Student: This site poses a mixed chemical problem. Its helices show a greasy patch of alanine, leucine and phenylalanine side chains, but acids, bases and amides surround it, so a binder must cover grease and satisfy charge on the same face. The target is annotated as a putative 2-succinyl-6-hydroxy-2,4-cyclohexadiene-1-carboxylate synthase from Alteromonadales, and the binder is a nanobody, numbered sequentially along the chain.
Target sequence: MLAYRCDGDSQRPVLVLLHGLLGDKDDWQAILPRLSRHFCCIALDLPGHGASPALEGDPDSSGFQRVVTHILSTLDELKINRFHLLGYSLGGRIALHLAQHLAKRSPERLLSLHLESCHPGLSDDAERAQRLEQDRRWQQKLLSLPITDFLALWYRQGVFASLSDAQRQRLIQKRAHNSPEALASIYLPTSLGQQADLAQLPGELTIPWHYYVGLQDDKFLALASAWQARQGISLTKVPKAGHNVHLAQPEAFCDALIANLRIQA
Starting nanobody: QVQLQESGGGLVQAGGSLRLSCAASGTLSSNSIMGWYRQAPGKEREFVATIIRDGIAAYADSVKGRFTISRDNAKNTVYLQMNSLKPEDTAVYYCAVLPWAFDGDMYWGQGTQVTVSS

A model of the two together, with the target as the first chain:
Amino acid sequence: MLAYRCDGDSQRPVLVLLHGLLGDKDDWQAILPRLSRHFCCIALDLPGHGASPALEGDPDSSGFQRVVTHILSTLDELKINRFHLLGYSLGGRIALHLAQHLAKRSPERLLSLHLESCHPGLSDDAERAQRLEQDRRWQQKLLSLPITDFLALWYRQGVFASLSDAQRQRLIQKRAHNSPEALASIYLPTSLGQQADLAQLPGELTIPWHYYVGLQDDKFLALASAWQARQGISLTKVPKAGHNVHLAQPEAFCDALIANLRIQA
Amino acid sequence: QVQLQESGGGLVQAGGSLRLSCAASGTLSSNSIMGWYRQAPGKEREFVATIIRDGIAAYADSVKGRFTISRDNAKNTVYLQMNSLKPEDTAVYYCAVLPWAFDGDMYWGQGTQVTVSS
């Protein structure tokens, strides 16, 4: 059973929210008050994060199916049969795997798919191997450095270039409670190097799906633009936002998400 | 690992044209992305256009119909043809390359100044 928070009337349509690495169910706080007026919001703590248990099994093998199983088991326990899905970064990559699983097993359960700043998967085995090796080095730092030193390195990566020094420091302090051992249980198993190439999956779905990217996120804007050009994805570009769009521009993100979640007349 | 050489900037009257080019040294994967960004004084850097190896391009709304991005894969060179230039197009234009399948950091050129006089 994954830990969760529920915001909104239980009679409203369900929206499931999956946070990114180092996050937890409370990362959605800036948008939950507004979204809960329209939805029953179920924000999960992913395995190894927040109040959820560490991911079990071999830490050196792919864990996406194991994470999907834990998410579905939690939703089944809550009696949630049909839901909309929003995933940010790592949570978006997990959402892609969950959508793939449901398309095969129970396609009626997923009502729409919303992807924030996530990678659809690498198409080249050499690139997957290189990414996995980079992630092994990050895991070694995670397990060997004081957590605040690890976080200082983590938030200096190029995808976080839009953060001010004050914003970085606040994130470091907010994330300092993470357990390195618990995080390590999910880090390599959900590496982009372990991920399937799911770039074509959303085009094969019969449900609405949408991608959200910040205009200050140079890398993911380039990725999303190429994906849109090749596959015709529904792309929402949010001004004045970096990698974490819902944190940087919570009102604009909610406007776009609510508009995209409404059924066309 | 990837070095970028930009050329083609300069001063032009409104309504005129310029062609920017950027040659990338080093290895680019089959999934590499090349593109152009720009930054006007006192403003944030903004996206202009990108192109993937297959020639599929994406554009910012502000430049659609006026700018054309193209790519010579044999020379690892990206071009930006800028027509019907306006004073608001005045900026430093940066070549950008993501050499691996959306993994790793983007590489940036030194920038080339484009000035459009009225």
């Amino acid at each position: 059973m994954l830990a969760y928070r529920c915001d909104g009337d239980s009679q409203r349509p369900v929206l499931v929210l999956l946070h990114g690495l180092l996050g937890d169910k409370d990362d959605w706080q800036a948008i939950l008050p507004r979204l809960s007026r329209h939805f029953c919001c179920i924000a999960l703590d992913l395995p190894g994060h927040g109040a959820s248990p560490a991911l079990e099994g071999d830490p050196d093998s792919s864990g996406f199916q194991r994470v999907v199983t834990h998410i579905l088991s939690t939703l089944d326990e809550l009696k949630i049969n049909r839901f909309h899905l929003l995933g940010y970064s790592l949570g978006g990559r997990i959402a892609l795997h969950l959508a793939q699983h449901l398309a095969k097993r129970s396609p009626e359960r997923l009502l729409s798919l919303h992807l924030e700043s996530c990678h659809p998967g690498l198409s080249d085995d050499a690139e997957r191997a290189q990414r996995l090796e980079q992630d092994r080095r990050w895991q070694q730092k995670l397990l060997s450095l004081p957590i605040t030193d690890f976080l200082a390195l983590w938030y200096r990566q190029g995808v976080f270039a839009s953060l001010s020094d004050a914003q970085r420091q606040r994130l470091i302090q907010k994330r300092a409670h993470n357990s390195p051992e618990a995080l390590a249980s999910i880090y390599l198993p959900t590496s982009l190097g372990q991920q399937a190439d799911l770039a074509q999956l959303p085009g094969e779905l019969t449900i609405p799906w949408h991608y959200y990217v910040g205009l200050q996120d140079d890398k993911f804007l380039a990725l999303a633009s190429a994906w849109q050009a090749r596959q015709g994805i529904s792309l929402t570009k949010v001004p004045k936002a970096g990698h974490n769009v819902h944190l940087a521009q919570p009102e604009a993100f909610c406007d776009a998400l609510i508009a995209n979640l409404r059924i066309q007349a | 690992q990837v070095q970028l050489q930009e050329s083609g900037g300069g001063l032009v009257q409104a309504g005129g044209s310029l062609r920017l080019s950027c040659a990338a040294s080093g290895t680019l994967s089959s999934n590499s992305i090349m593109g152009w960004y720009r930054q006007a004084p006192g403003k944030e850097r903004e996206f202009v256009a990108t192109i993937i190896r297959d020639g599929i391009a994406a554009y910012a709304d502000s430049v659609k119909g006026r700018f054309t991005i193209s790519r010579d894969n044999a020379k690892n060179t990206v071009y930006l043809q800028m027509n019907s230039l306006k004073p608001e197009d005045t900026a430093v234009y940066y070549c950008a390359v993501l050499p691996w399948a959306f993994d790793g950091d983007m590489y940036w050129g030194q920038g080339t100044q484009v000035t459009v006089s009225s």
How does the starting design sit there, and where do the verdicts come from?

Tutor: In the modelled complex, binder D54 forms a salt bridge with the target's R230, and binder R45 forms one with the target's D218. Binder I33, F47 and I56 cover the greasy target residues A222, L221 and A229, while the CDR3 loop lies over E127, H119, R131 and K219 of the target. Structures and outcomes alike are computed, not measured: each effect comes from comparing how a structure prediction model scores the interfaces.

Student: Take I33V+D54I+F102Q first. In the starting design, I33 packs on the target's A222, D54 holds its salt bridge with R230, and F102 packs on H119. In the computational model, does this variant tighten or loosen the complex?

Tutor: It loosens the predicted complex, by a large margin, so the starting design stays the best design so far. The model no longer settles on one placement for the binder, so there are no new contacts to trust. D54I removes a negative charge that faced an arginine, which may contribute, but three replacements came together and none can be blamed alone.

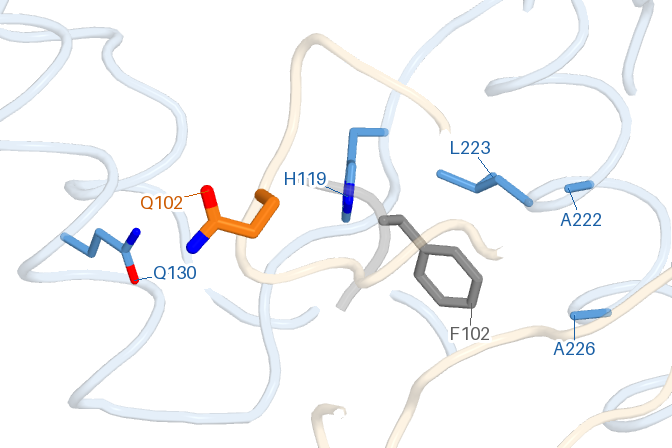
F102Q from the variant laid onto the earlier design's pose, old side chain gray, new one orange, and target residues including H119, Q130 and A222 blue. In every panel, a dashed line is a polar contact in that particular model; the discussion ignores those that don't recur across predictions.

Student: Next is D54W+I56G+M106Y, on the same starting design. D54 pairs with R230, I56 packs on the target's A229, and M106 packs on the target's D218 and K219. Is this variant likely to hurt the predicted interaction?

Tutor: Yes, it likely hurts it, and badly; the best design so far is unchanged. Again the model finds no dependable placement. Tryptophan brings bulk but no charge for R230, and glycine has no side chain to cover A229. Either could matter, and the joint test cannot separate them.

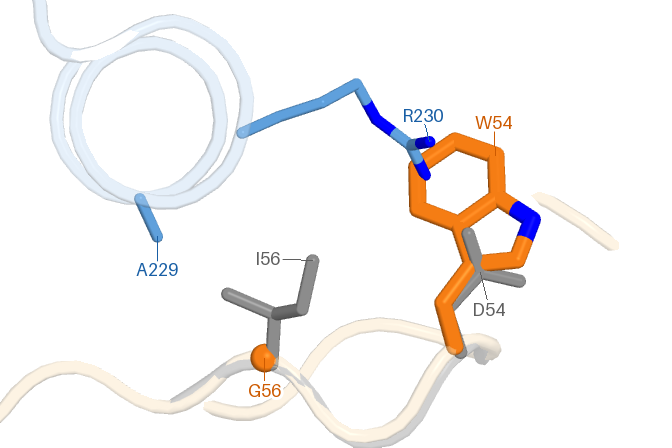
D54W and I56G laid onto the earlier design's pose, with target residues A229 and R230.

Student: What about D54Y alone? The old aspartate makes the salt bridge with the target's R230. I only have budget for variants predicted to improve binding. Does it qualify?

Tutor: It doesn't; predicted binding goes down, far down, and the starting design remains the best so far. The binder's placement is lost once more. This time nothing else changed, so the replacement at 54 is enough to cause the drop. The likely reason is charge: tyrosine can offer polarity, but not the negative charge that answers an arginine.

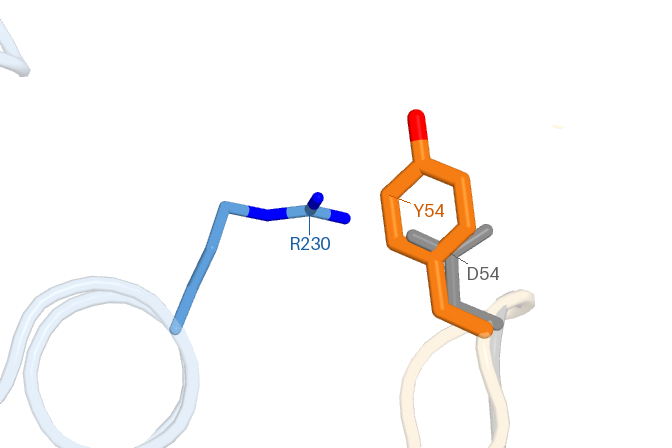
D54Y laid onto the earlier design's pose, with target residue R230.

Student: Now S29P+L98V. In the best design so far, S29 only grazes the target's E127, and L98 has just a light touch on K219. Is this variant an improvement over it for predicted binding?

Tutor: Yes, a large predicted improvement, and both replacements are carried forward. P29 still only brushes E127, but V98 now packs on K219. Nearby, binder S30 gains a hydrogen bond to the target's D124, and the backbone of W100 gains one to R131. The smaller valine may suit the space beside K219 better, but the two replacements arrived together, so the credit stays shared.

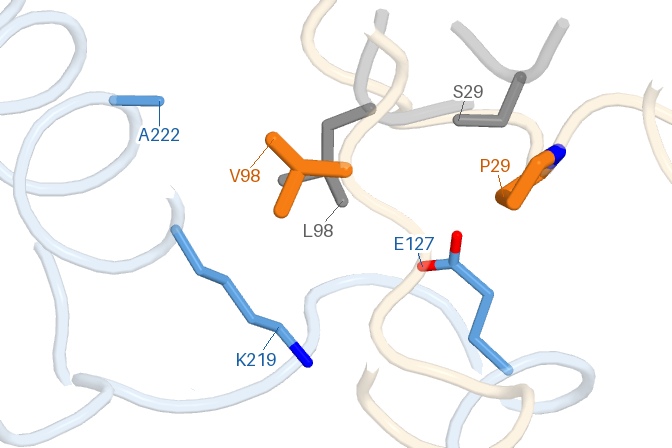
S29P and L98V, with target residues E127, K219 and A222.

Student: On that new best, consider I52L. I52 sits in CDR2 and makes only slight contact with the target's A226 and R230. Does it tighten or loosen the modelled complex?

Tutor: It tightens the predicted complex, plainly though not hugely, so L52 is carried forward. L52 packs on A226, and binder F47 now packs on A222. In exchange, I33 loses A222 and F102 loses Q130. Leucine and isoleucine are equally greasy and differ only in branching, so shape is the likely factor, though these mixed contacts don't fully explain the gain.

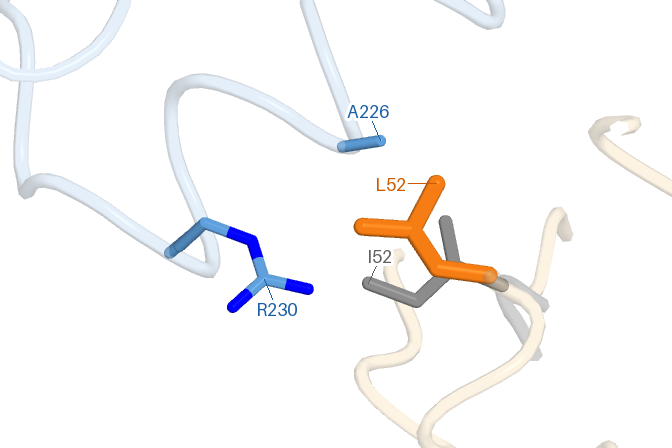
I52L, with target residues A226 and R230.

Student: Then S30A+D105Y. S30 hydrogen-bonds to the target's D124, and D105 hydrogen-bonds to the backbone of G158. Would this variant be likely to hurt the predicted interaction?

Tutor: No, the predicted interaction stays about the same, so neither replacement is kept. A30 merely grazes E127. Y105 spreads over G158, V159, D218 and K219 of the target, with hydrogen bonds to D217 and to the backbone of D218 and K219. The larger tyrosine reaches more of the target, but F47 loses A222, and the extra contacts bring no clear predicted gain.

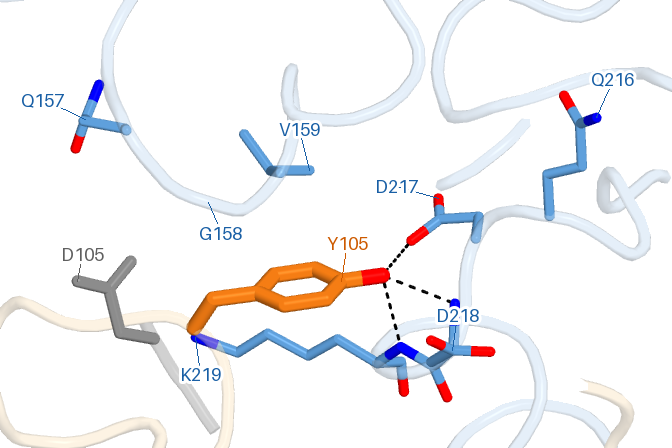
D105Y, with target residues including G158, V159, D217, D218 and K219.

Student: Still working from the design with L52, what about I33Y+I56L+P99L? I33 now packs on the target's L223, I56 packs on A229 and R230, and P99 has no steady target contact. Does it qualify as a predicted improvement in binding?

Tutor: It qualifies; predicted binding goes up, a plain gain, and all three replacements are carried forward. Y33 covers A222, L223 and A226. L56 packs on A226 as well as A229 and R230, while L99 touches K219 only lightly. L52 gives up its packing on A226. The larger aromatic ring at 33 can cover more of the greasy patch, which may help, but the gain belongs to the three together.

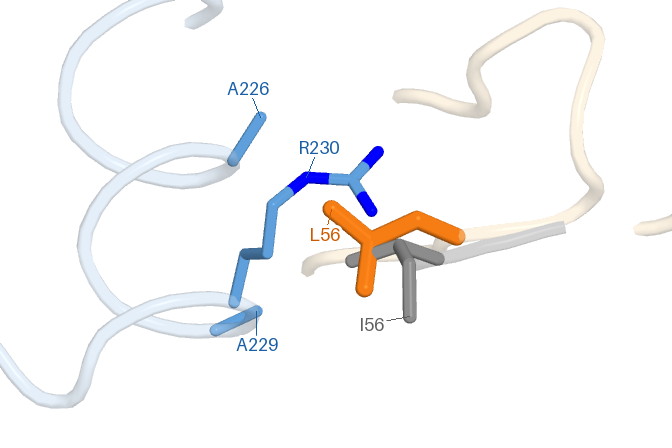
I56L, with target residues A226, A229 and R230.

Student: From this new best, try W100E+D105Q+M106E. W100 packs on H119, L122, K219, F220 and L223 of the target, and its backbone hydrogen-bonds to R131. D105 lightly touches G158 and K219, and M106 packs on D218 and K219. Is the variant a predicted improvement?

Tutor: No, it's a large step backward in the predictions, and the best design so far stands. The model loses the binder's placement, so no new contacts can be read. Glutamate at 100 swaps a broad aromatic surface for a small charged one beside greasy residues, a likely problem, though the other two replacements may share the blame.

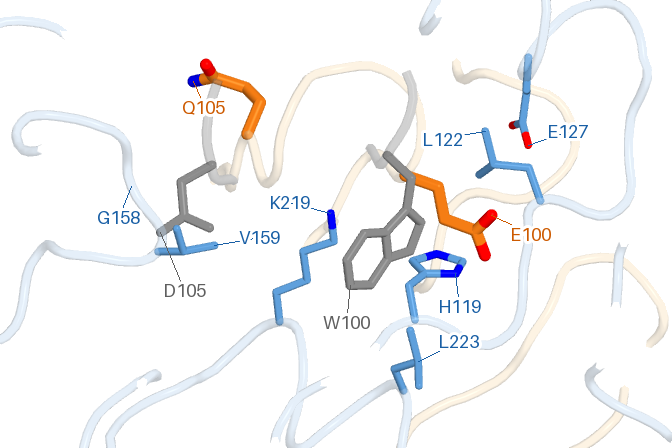
W100E and D105Q, with target residues including H119, L122, K219 and L223.

Student: Next, S30F+V98I. S30 hydrogen-bonds to the target's D124, and V98 packs on K219. Does the modelled complex tighten or loosen?

Tutor: Neither; the predicted complex is about as good as before, and the best design so far is kept. F30 packs on D124 in place of the hydrogen bond, and I98 still packs on K219. F102 gains contact with Q130 and Q134, and D103 gains a salt bridge with R131, while W100 loses L122. Valine and isoleucine are both greasy and similar in size, which fits the small effect at 98.

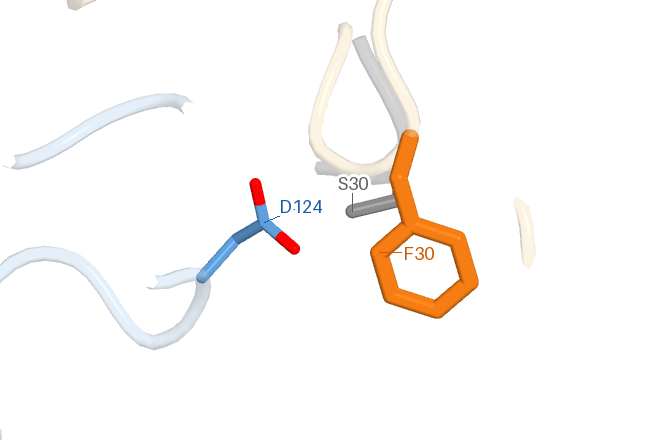
S30F, with target residue D124.

Student: What if position 52 goes back, with L52I? In the current best, L52 lies only lightly against the target's A226 and R230. Is that likely to hurt the predicted interaction?

Tutor: No, the prediction is about level, and L52 stays. I52 keeps only a slight touch on R230. With so little contact on either side of the swap, a small effect is unsurprising. The earlier gain from I52L came before Y33 and L56 were present, so the preference for leucine may depend on its neighbors.

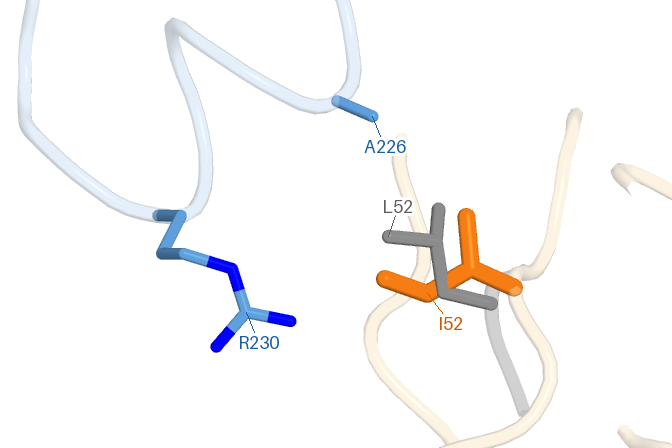
L52I, with target residues A226 and R230.

Student: Consider P29G+D103S. P29 packs on the target's E127, while D103 hydrogen-bonds to Q134 and W138 and packs on Q134. Does this variant qualify as a predicted improvement in binding?

Tutor: It doesn't; predicted binding is flat, and the best design so far is unchanged. G29 and S103 make only slight contact with E127 and Q134. Elsewhere S30 gains a hydrogen bond to E127, and N31 packs on L122 and hydrogen-bonds to the backbone of S123. Those polar contacts may offset what the smaller side chains give up.

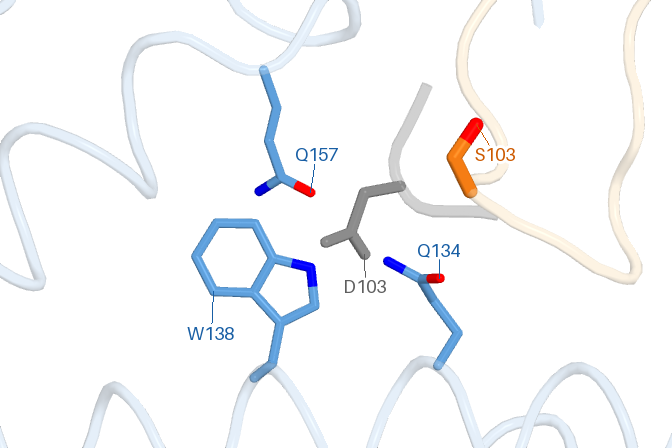
D103S, with target residues Q134, W138 and Q157.

Student: Now T50P+D54I. T50 packs on the target's A222, and D54 keeps its salt bridge with R230. Is this an improvement over the best design so far for predicted binding?

Tutor: No, it's a large predicted step backward, and neither replacement is kept. P50 still packs on A222, but I54 has no steady target contact. D103 gains a salt bridge with R131 and F102 gains contacts, yet these don't make up the difference. Loss of the negative charge facing R230 is the likeliest reason, in line with D54Y alone, though a part played by P50 can't be excluded.

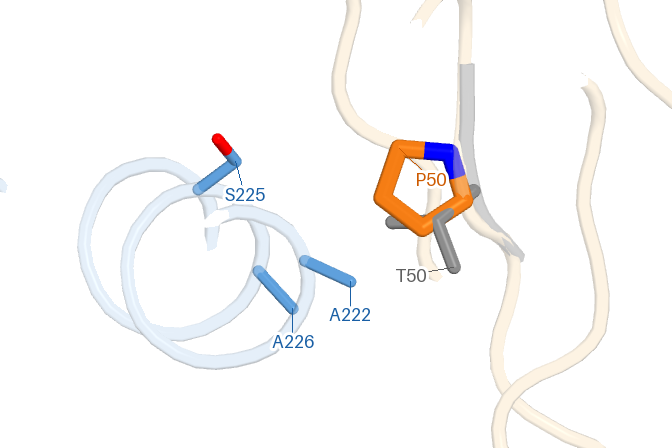
T50P, with target residues A222, S225 and A226.

Student: How about L56I+G104A? L56 packs on A226, A229 and R230 of the target, and G104 slightly touches K219. Does the complex tighten or loosen in the model?

Tutor: Neither; the prediction is about even, so L56 and G104 stay. I56 keeps its packing on R230 but not on the two alanines. A104 lightly touches Q157, G158 and K219. Both residues at 56 are greasy and the same size, which may be why the swap is tolerated.

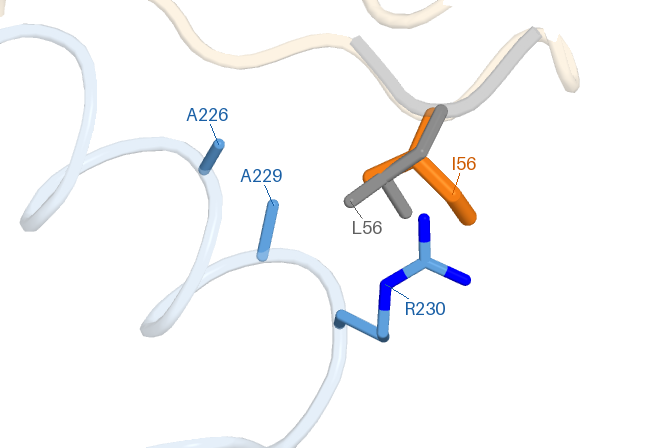
L56I, with target residues A226, A229 and R230.

Student: And D103I by itself? D103 hydrogen-bonds to the target's Q134 and W138 and packs on Q134. Is losing that likely to hurt the predicted interaction?

Tutor: No, the predicted interaction probably stays the same, and D103 is retained. I103 packs on R131 and Q157 instead. F102 packs on Q134 and its backbone hydrogen-bonds to K219, while the backbones of G104 and G158 pair. Greasy contact and these new bonds may stand in for the lost polar ones.

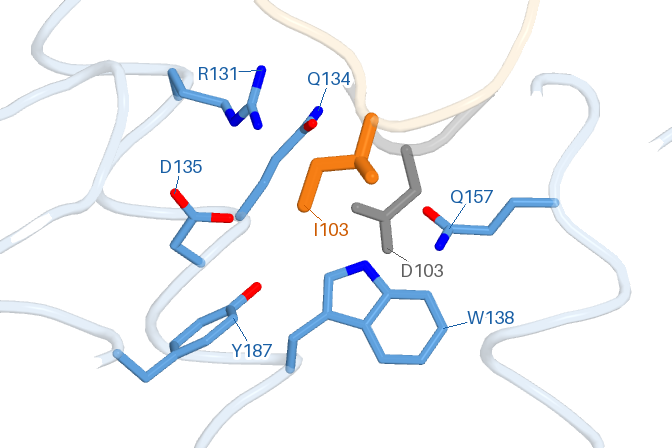
D103I, with target residues including R131, Q134, W138 and Q157.

Student: Then L56I+D105Q+M106S. L56 packs on A226, A229 and R230, D105 lightly touches G158 and K219, and M106 packs on D218 and K219. Does it qualify as a predicted gain in binding?

Tutor: It doesn't; predicted binding goes down, plainly, and the best design so far remains. I56 packs on R230 only, while Q105 and S106 barely reach K219. L56I was tolerated alongside G104A, so suspicion falls on the other two. Serine is much smaller than methionine and covers less, but D105Q wasn't tested apart from it.

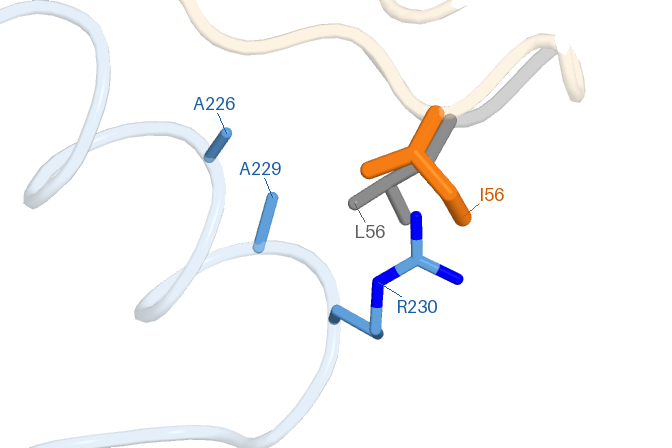
L56I in the variant with D105Q and M106S, with target residues A226, A229 and R230.

Student: Next, S30R+L56I. S30 hydrogen-bonds to the target's D124, and L56 packs on A226, A229 and R230. Is it a predicted improvement over the best design so far?

Tutor: No, it's about on par in the predictions, and nothing is carried forward. R30 only skims D124 and E127, and I56 again keeps just R230. Arginine's positive charge might be expected to suit two acids, but the model shows no firm contact with either.

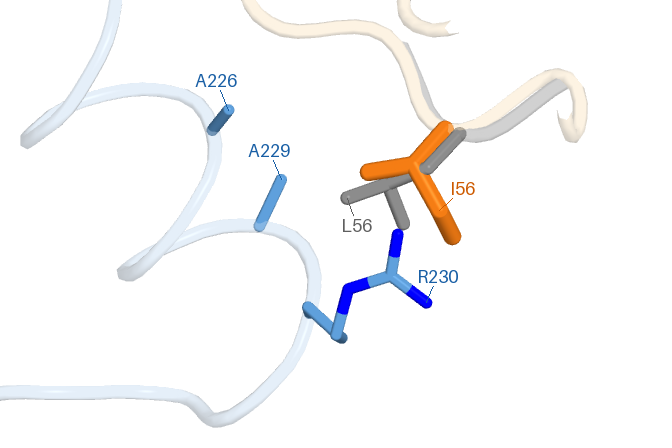
L56I in the variant with S30R, with target residues A226, A229 and R230.

Student: And V98I alone, where V98 packs on the target's K219? Does the modelled complex tighten or loosen?

Tutor: Neither; the predicted complex is essentially unchanged, and V98 stays. I98 packs on K219 just as valine does, and the two side chains are close in size and greasiness.

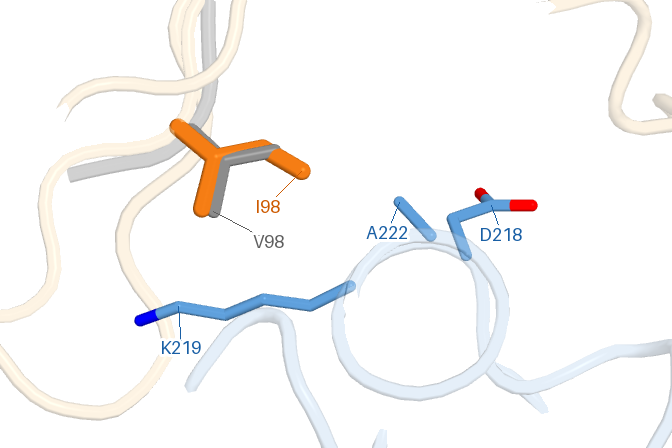
V98I, with target residues D218, K219 and A222.

Student: So which design is the overall best?

Tutor: The one carrying S29P+L98V, I52L and I33Y+I56L+P99L, predicted to be far better than the start.
Final nanobody: QVQLQESGGGLVQAGGSLRLSCAASGTLPSNSYMGWYRQAPGKEREFVATILRDGLAAYADSVKGRFTISRDNAKNTVYLQMNSLKPEDTAVYYCAVVLWAFDGDMYWGQGTQVTVSS

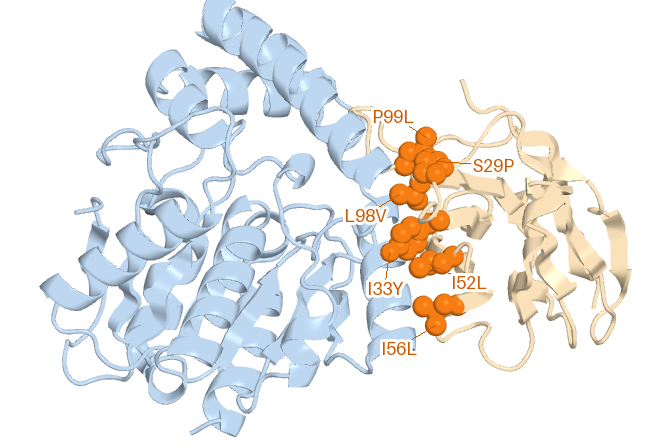
The whole final complex, target pale blue and binder pale orange, with the side chains that differ from the start as orange spheres.

Student: What does this target want from a binder, then?

Tutor: Above all, the predictions favor an acid at binder position 54, facing the target's R230. Tyrosine there is enough to undo the modelled complex, and every variant with isoleucine or tryptophan at 54 also falls far. Positions 33 and 56 should be greasy or aromatic to cover A222, L223, A226 and A229; leucine and isoleucine look interchangeable at 56, and tyrosine at 33 is promising but never tested alone.

In CDR3, keep the broad aromatic W100 over H119, L122, F220 and L223, and the greasy M106 against D218 and K219. Avoid acid at either and a small polar residue at 106, with the caution that those replacements were always tested in company. A compact greasy residue suits 98, where valine and isoleucine perform alike.

Positions 30 and 103 are forgiving, so their hydrogen bonds seem replaceable, and position 52 accepts leucine or isoleucine in the final setting. The framework also carries contacts, with R45 pairing with D218, E44 bonding to Q216 and F47 covering L221 and A222. None of these was varied, so keeping them is the cautious choice, not a tested lesson.